Interviewer: The target is the energy transducer TonB from Bacteroidales: MKRTMIFLLLTLTLCTGSALAQNFGTSSDKVFTAVEQMPQFPGGDSKLMKYISENIKYPETDECVDGQVIVQFVVTKTGEVGDVKVVRHLHPMFDEEAVRVVKSLPKFIPGRMNGVPVNVWYTLPVRFHPEHNIPESLSPIDGIIIE

The starting nanobody, numbered sequentially along the chain, is: QVQLVESGGGLVQAGDSLRLSCAASGRLFSAYAMGWFRQALGKEREFVAVINLIGDKTYYTDSVKGRFTISRDNAKNTVYLQMNSLKPEDTAVYYCARASSFGVPFGPFRSNYAYWGQGTQVTVSS

Designer: All structures and binding changes here are computed, and none is confirmed by measurement.

Interviewer: The first mutant is N112G in CDR3, where Asn112 hydrogen-bonds to the backbone of the target's Val35. What happens?

Designer: Predicted affinity is lower. Glycine only grazes the target's Met38, and the binder shifts. The asparagine side chain probably helps position this loop.

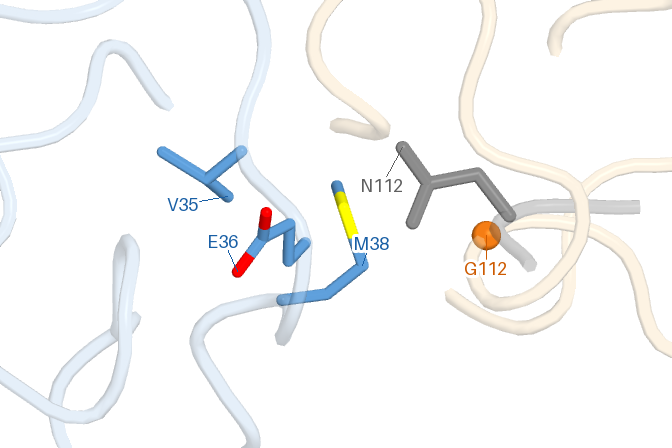
N112G near target Val35, Glu36 and Met38, with the old side chain gray, the new one orange and target residues blue. The close-ups each come from a single predicted structure, whose polar contacts are dashed; a bond that most other predictions lack is treated as absent in the text.

Interviewer: What about P105N? Pro105 lightly brushes the target's Thr33, Met38, Trp121 and Thr123.

Designer: It is predicted to be beneficial and becomes the parent sequence. Asn105 packs against the target's Thr123, and binder Pro108 now meets target Ala34. Removing proline's rigid ring may let the loop settle.

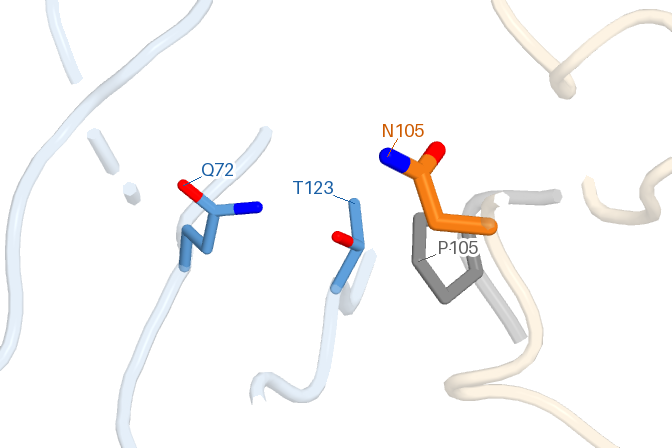
P105N near target Gln72 and Thr123, with the old binder overlaid on the new pose.

Interviewer: Gly103 makes a backbone-to-backbone hydrogen bond with the target's Thr123. How does G103D fare?

Designer: It scores far below the parent sequence. Aspartate rests against target Met38 and Tyr122, but the backbone bond goes, as do loop contacts with target Thr33 and Ala34. There is probably little room for a side chain.

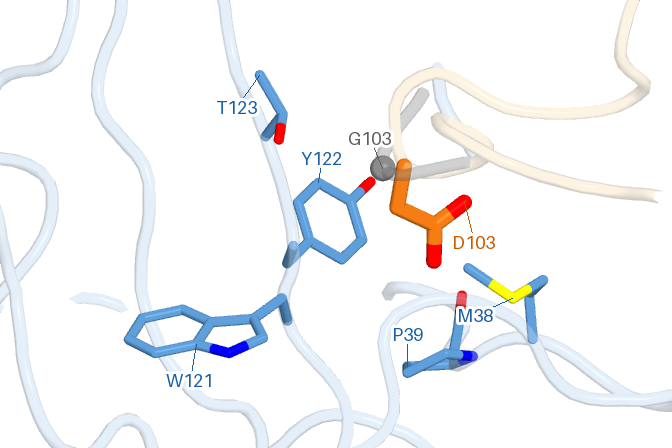
G103D among target Met38, Trp121, Tyr122 and Thr123.

Interviewer: And F109L? Phe109 lies against the target's Ala34, Val35, Glu36 and Met113.

Designer: The modelled interaction gets much weaker. Of those partners, leucine keeps only Glu36, suggesting that it takes a broad ring to span this patch.

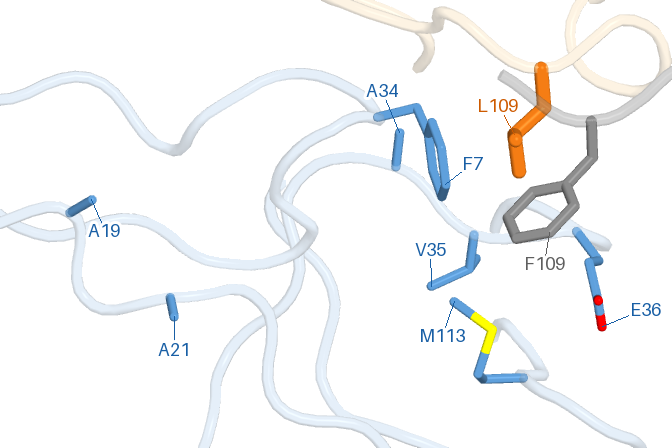
F109L with target Ala34, Val35, Glu36 and Met113.

Interviewer: N112F puts a ring where asparagine bonds to the target's Val35 backbone. What follows?

Designer: The swap is predicted to be strongly deleterious. No reliable pose emerges, so the new contacts are uncertain. A bulky side chain unable to hydrogen-bond plausibly fits poorly here.

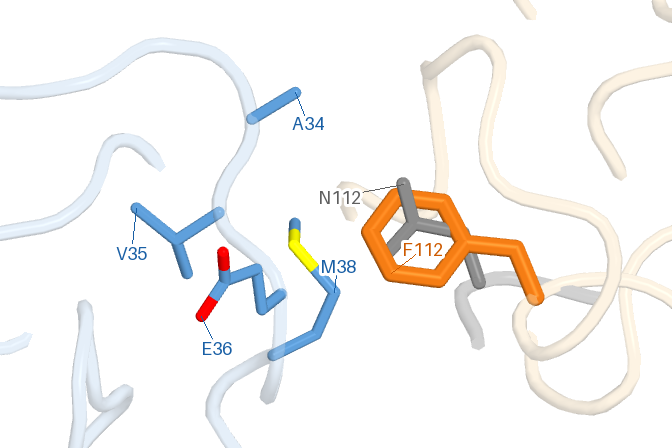
N112F near target Ala34, Val35, Glu36 and Met38.

Interviewer: What does G103N do at the glycine that pairs with the target's Thr123?

Designer: Predicted affinity is far lower. Asparagine touches target Met38 and Tyr122 and bonds to the backbone of Trp121 and Thr123. The binder shifts and gains contacts, including a salt bridge from its Asp56 to target Arg88, but its Phe102 leaves target Tyr122 and Leu124. Since both charged and neutral replacements suffer, glycine's size or flexibility seems to matter.

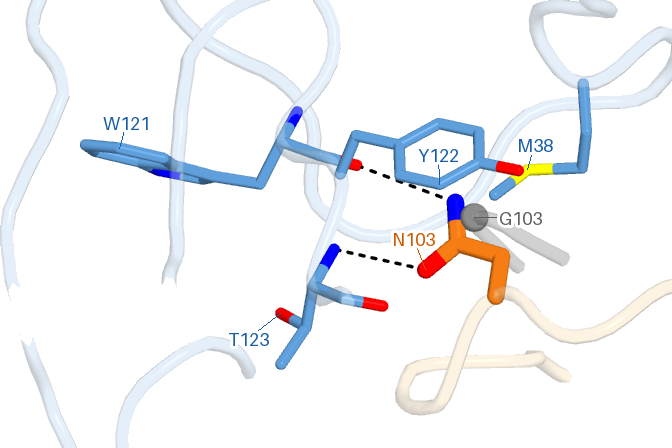
G103N among target Met38, Trp121, Tyr122 and Thr123.

Interviewer: Next come Y59F and P108F together. Tyr59 in CDR2 has no consistent partner, while Pro108 touches the target's Ala34.

Designer: The pair is predicted to be harmful. Phe59 reaches target Ile6 and Phe108 keeps Ala34, but the pose moves and binder Phe109 loses Ala34. That loss may contribute, though the swaps can't be judged separately.

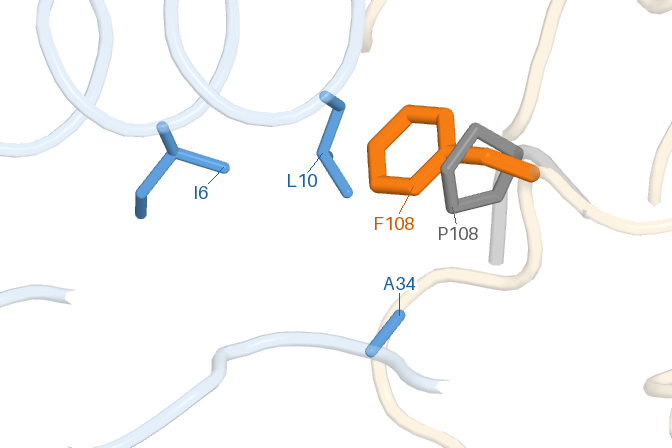
P108F near target Ile6, Leu10 and Ala34, with the old binder overlaid on the new pose.

Interviewer: How about V104L with A114G? Val104 sits against the target's Met38, and Ala114 makes no lasting contact.

Designer: This mutant scores above the parent sequence and replaces it. Leu104 stays on Met38, Gly114 has no steady partner, and the binder shifts, its Pro108 leaving target Ala34. Leucine may suit the greasy methionine better, or glycine may relax the loop; neither can take sole credit.

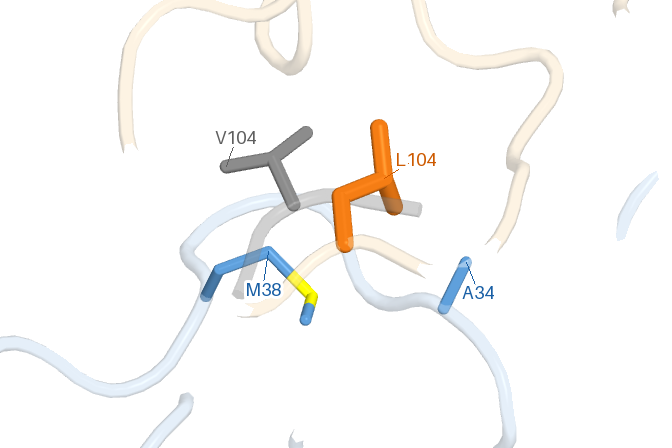
V104L near target Ala34 and Met38.

Interviewer: Now F102L with S111T. Phe102 packs against the target's Asp45, Met49 and Leu124, with a backbone bond to Asp45. Ser111 bonds to the target's Glu36 backbone.

Designer: The modelled interaction gets weaker. The pose shifts, yet both positions keep their partners, and Leu102 adds a backbone bond to target Tyr122. The contacts don't explain the drop or show which swap causes it.

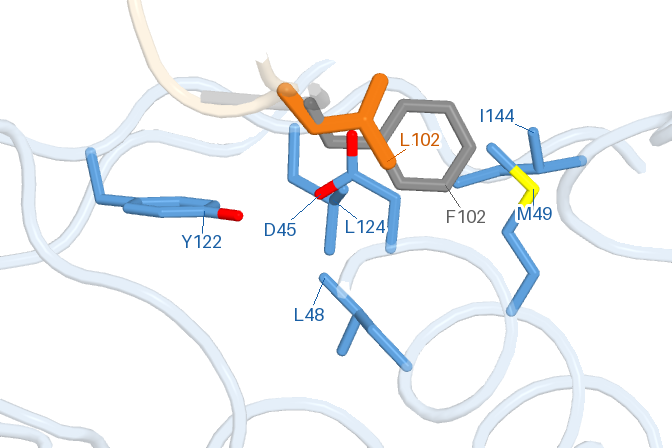
F102L among target Asp45, Leu48, Met49, Tyr122 and Leu124.

Interviewer: What of L53Q with F109Y? Leu53 rests on the target's Pro125, and Phe109 covers target Ala34, Val35, Glu36 and Met113.

Designer: Together they are predicted to be very harmful. The binder moves, and Tyr109 keeps those partners while Gln53 merely skims target Thr123. Losing hydrophobic contact with Pro125 could be responsible, but so could tyrosine's added hydroxyl.

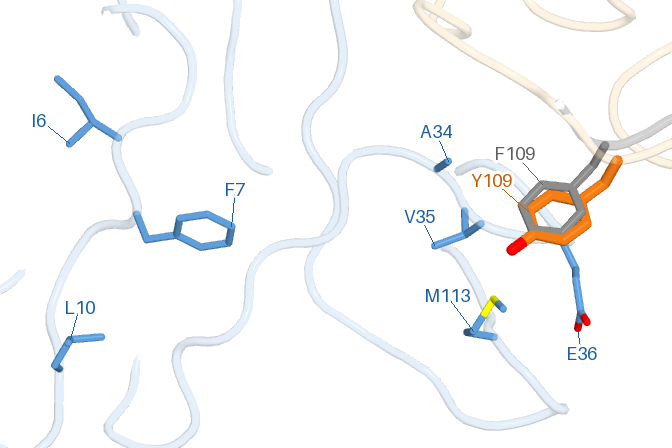
F109Y with target Ala34, Val35, Glu36 and Met113.

Interviewer: In CDR1, Arg27 only grazes the target's Ser137. What does R27Y do?

Designer: It is predicted to be neutral and isn't kept. Tyrosine brushes target Ile141, and binder Phe102 picks up target Pro125. Position 27 seems too peripheral to matter much.

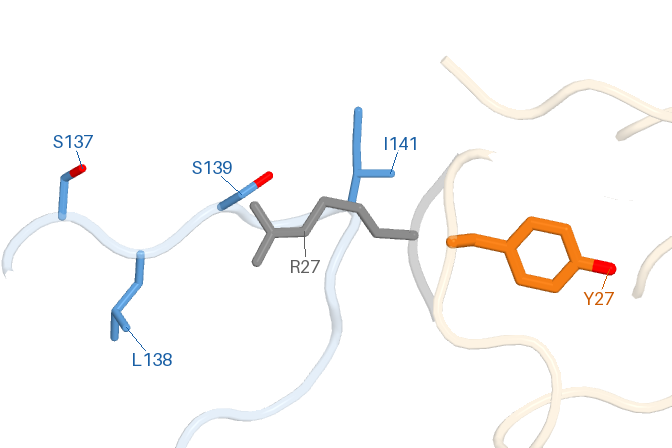
R27Y near target Ser137, Leu138, Ser139 and Ile141.

Interviewer: And N112S, at the asparagine bonded to the target's Val35 backbone?

Designer: It scores below the parent sequence. Serine keeps the bond, and in a shifted pose binder Leu53 meets target Thr123 while binder Phe102 bonds to target Tyr122. So the Val35 bond alone seems insufficient; asparagine's reach and shape may count too.

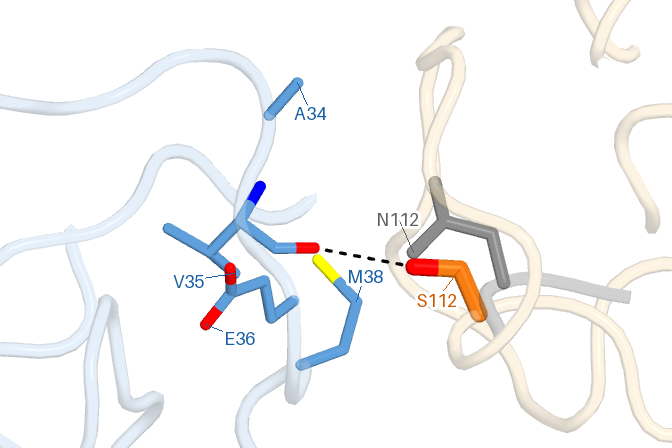
N112S near target Ala34, Val35, Glu36 and Met38.

Interviewer: Take R27K with L104W. Arg27 skims the target's Ser137, and Leu104 lies on target Met38.

Designer: Predicted affinity is much lower. Lys27 has no steady partner, and Trp104 lands on target Pro125 instead of Met38. As the binder shifts, its Leu28 gains target Ile145 and its Phe102 loses target Leu124. Tryptophan may be too bulky, although the pairing leaves that unproven.

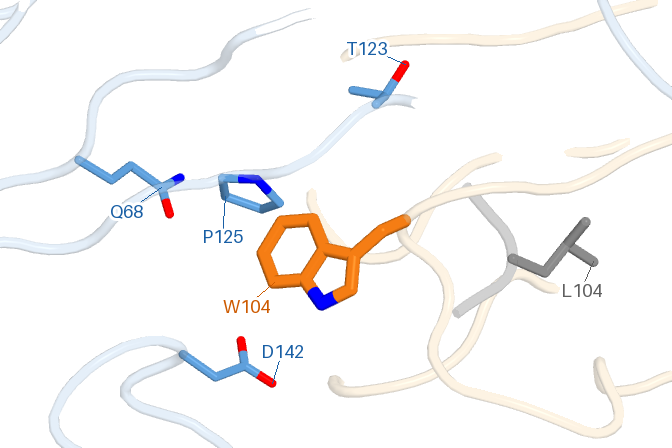
L104W near target Gln68, Thr123, Pro125 and Asp142, with the old binder overlaid on the new pose.

Interviewer: Phe106 has only glancing contact with the target's Thr33 and Ala34. How does F106V do?

Designer: It is predicted to be helpful and joins the parent sequence. Valine touches the same residues just as lightly, so the contacts offer no explanation. Perhaps a smaller side chain suits the loop's shape.

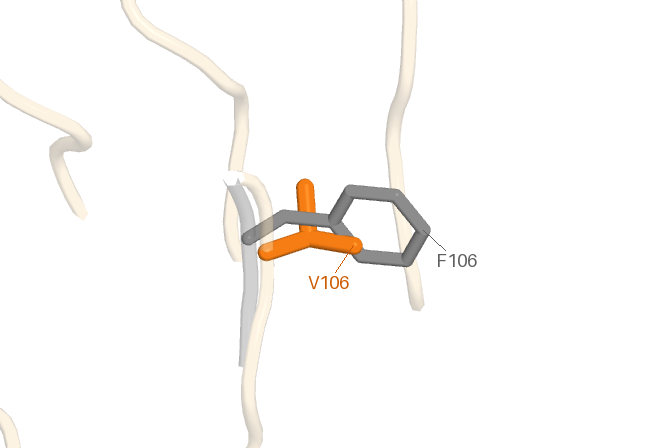
F106V, with no target residue close enough to be drawn.

Interviewer: What happens with S111G, given serine's hydrogen bond to the target's Glu36 backbone?

Designer: It is predicted to be harmless, with no real gain, so serine stays. Glycine only brushes Glu36, which suggests the bond contributes little overall.

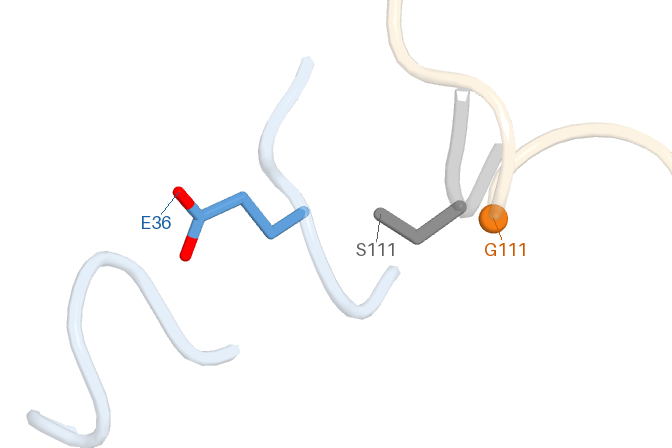
S111G beside target Glu36.

Interviewer: And S101R? Ser101 makes faint contact with the target's Gln40 and Asp45.

Designer: Predicted affinity is about unchanged, and the swap isn't kept. Arginine packs against Gln40 and hydrogen-bonds to it, but restraining a long side chain and stripping away its water may cancel the benefit.

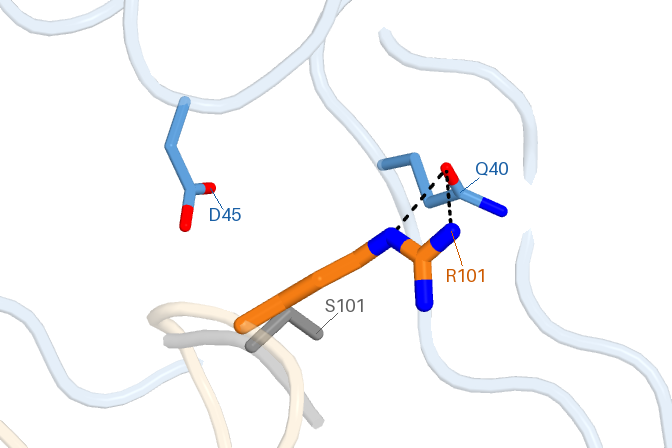
S101R near target Gln40 and Asp45.

Interviewer: Which design is best overall?

Designer: The one carrying V104L, P105N, F106V and A114G, all in CDR3. Its predicted affinity is far higher than the starting nanobody's, and its interface is modelled with confidence: QVQLVESGGGLVQAGDSLRLSCAASGRLFSAYAMGWFRQALGKEREFVAVINLIGDKTYYTDSVKGRFTISRDNAKNTVYLQMNSLKPEDTAVYYCARASSFGLNVGPFRSNYGYWGQGTQVTVSS

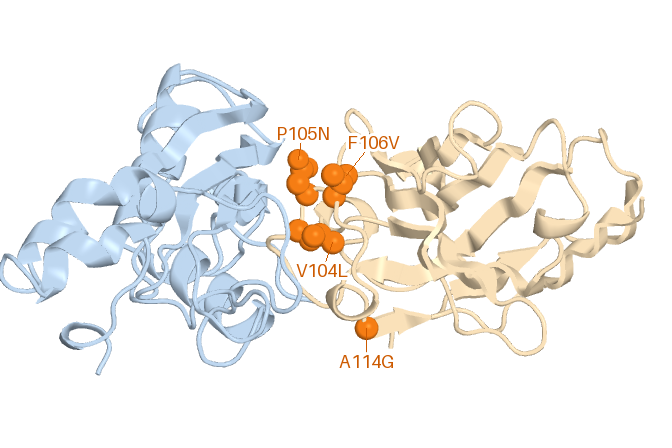
The whole final complex, with the target pale blue, the binder pale orange and side chains that differ from the start as orange spheres.

Interviewer: What does this target want from a binder?

Designer: The predictions favor a CDR3 that combines hydrophobic packing with hydrogen bonds to the target's backbone. Glycine at 103 pairs with target Thr123, asparagine at 112 bonds to target Val35, and phenylalanine at 109 covers target Ala34, Val35, Glu36 and Met113. They also favor asparagine over proline at 105 and valine over phenylalanine at 106.

The evidence is less direct for phenylalanine at 102, against target Met49, Tyr122 and Leu124, for leucine at 104, on target Met38, and for leucine at 53, on target Ile70 and Pro125, since these change only in paired swaps. Binder Leu28 and Ile54 add untested packing on target Met49 and Ile70, respectively. Positions 27, 101 and 111 each tolerate the single swap tried.

The predictions argue against adding a side chain at 103, shrinking the ring at 109 to leucine, replacing Asn112 and, more tentatively, adding great bulk at 104. Extra hydrogen bonds alone don't ensure higher predicted affinity, especially when they displace existing packing.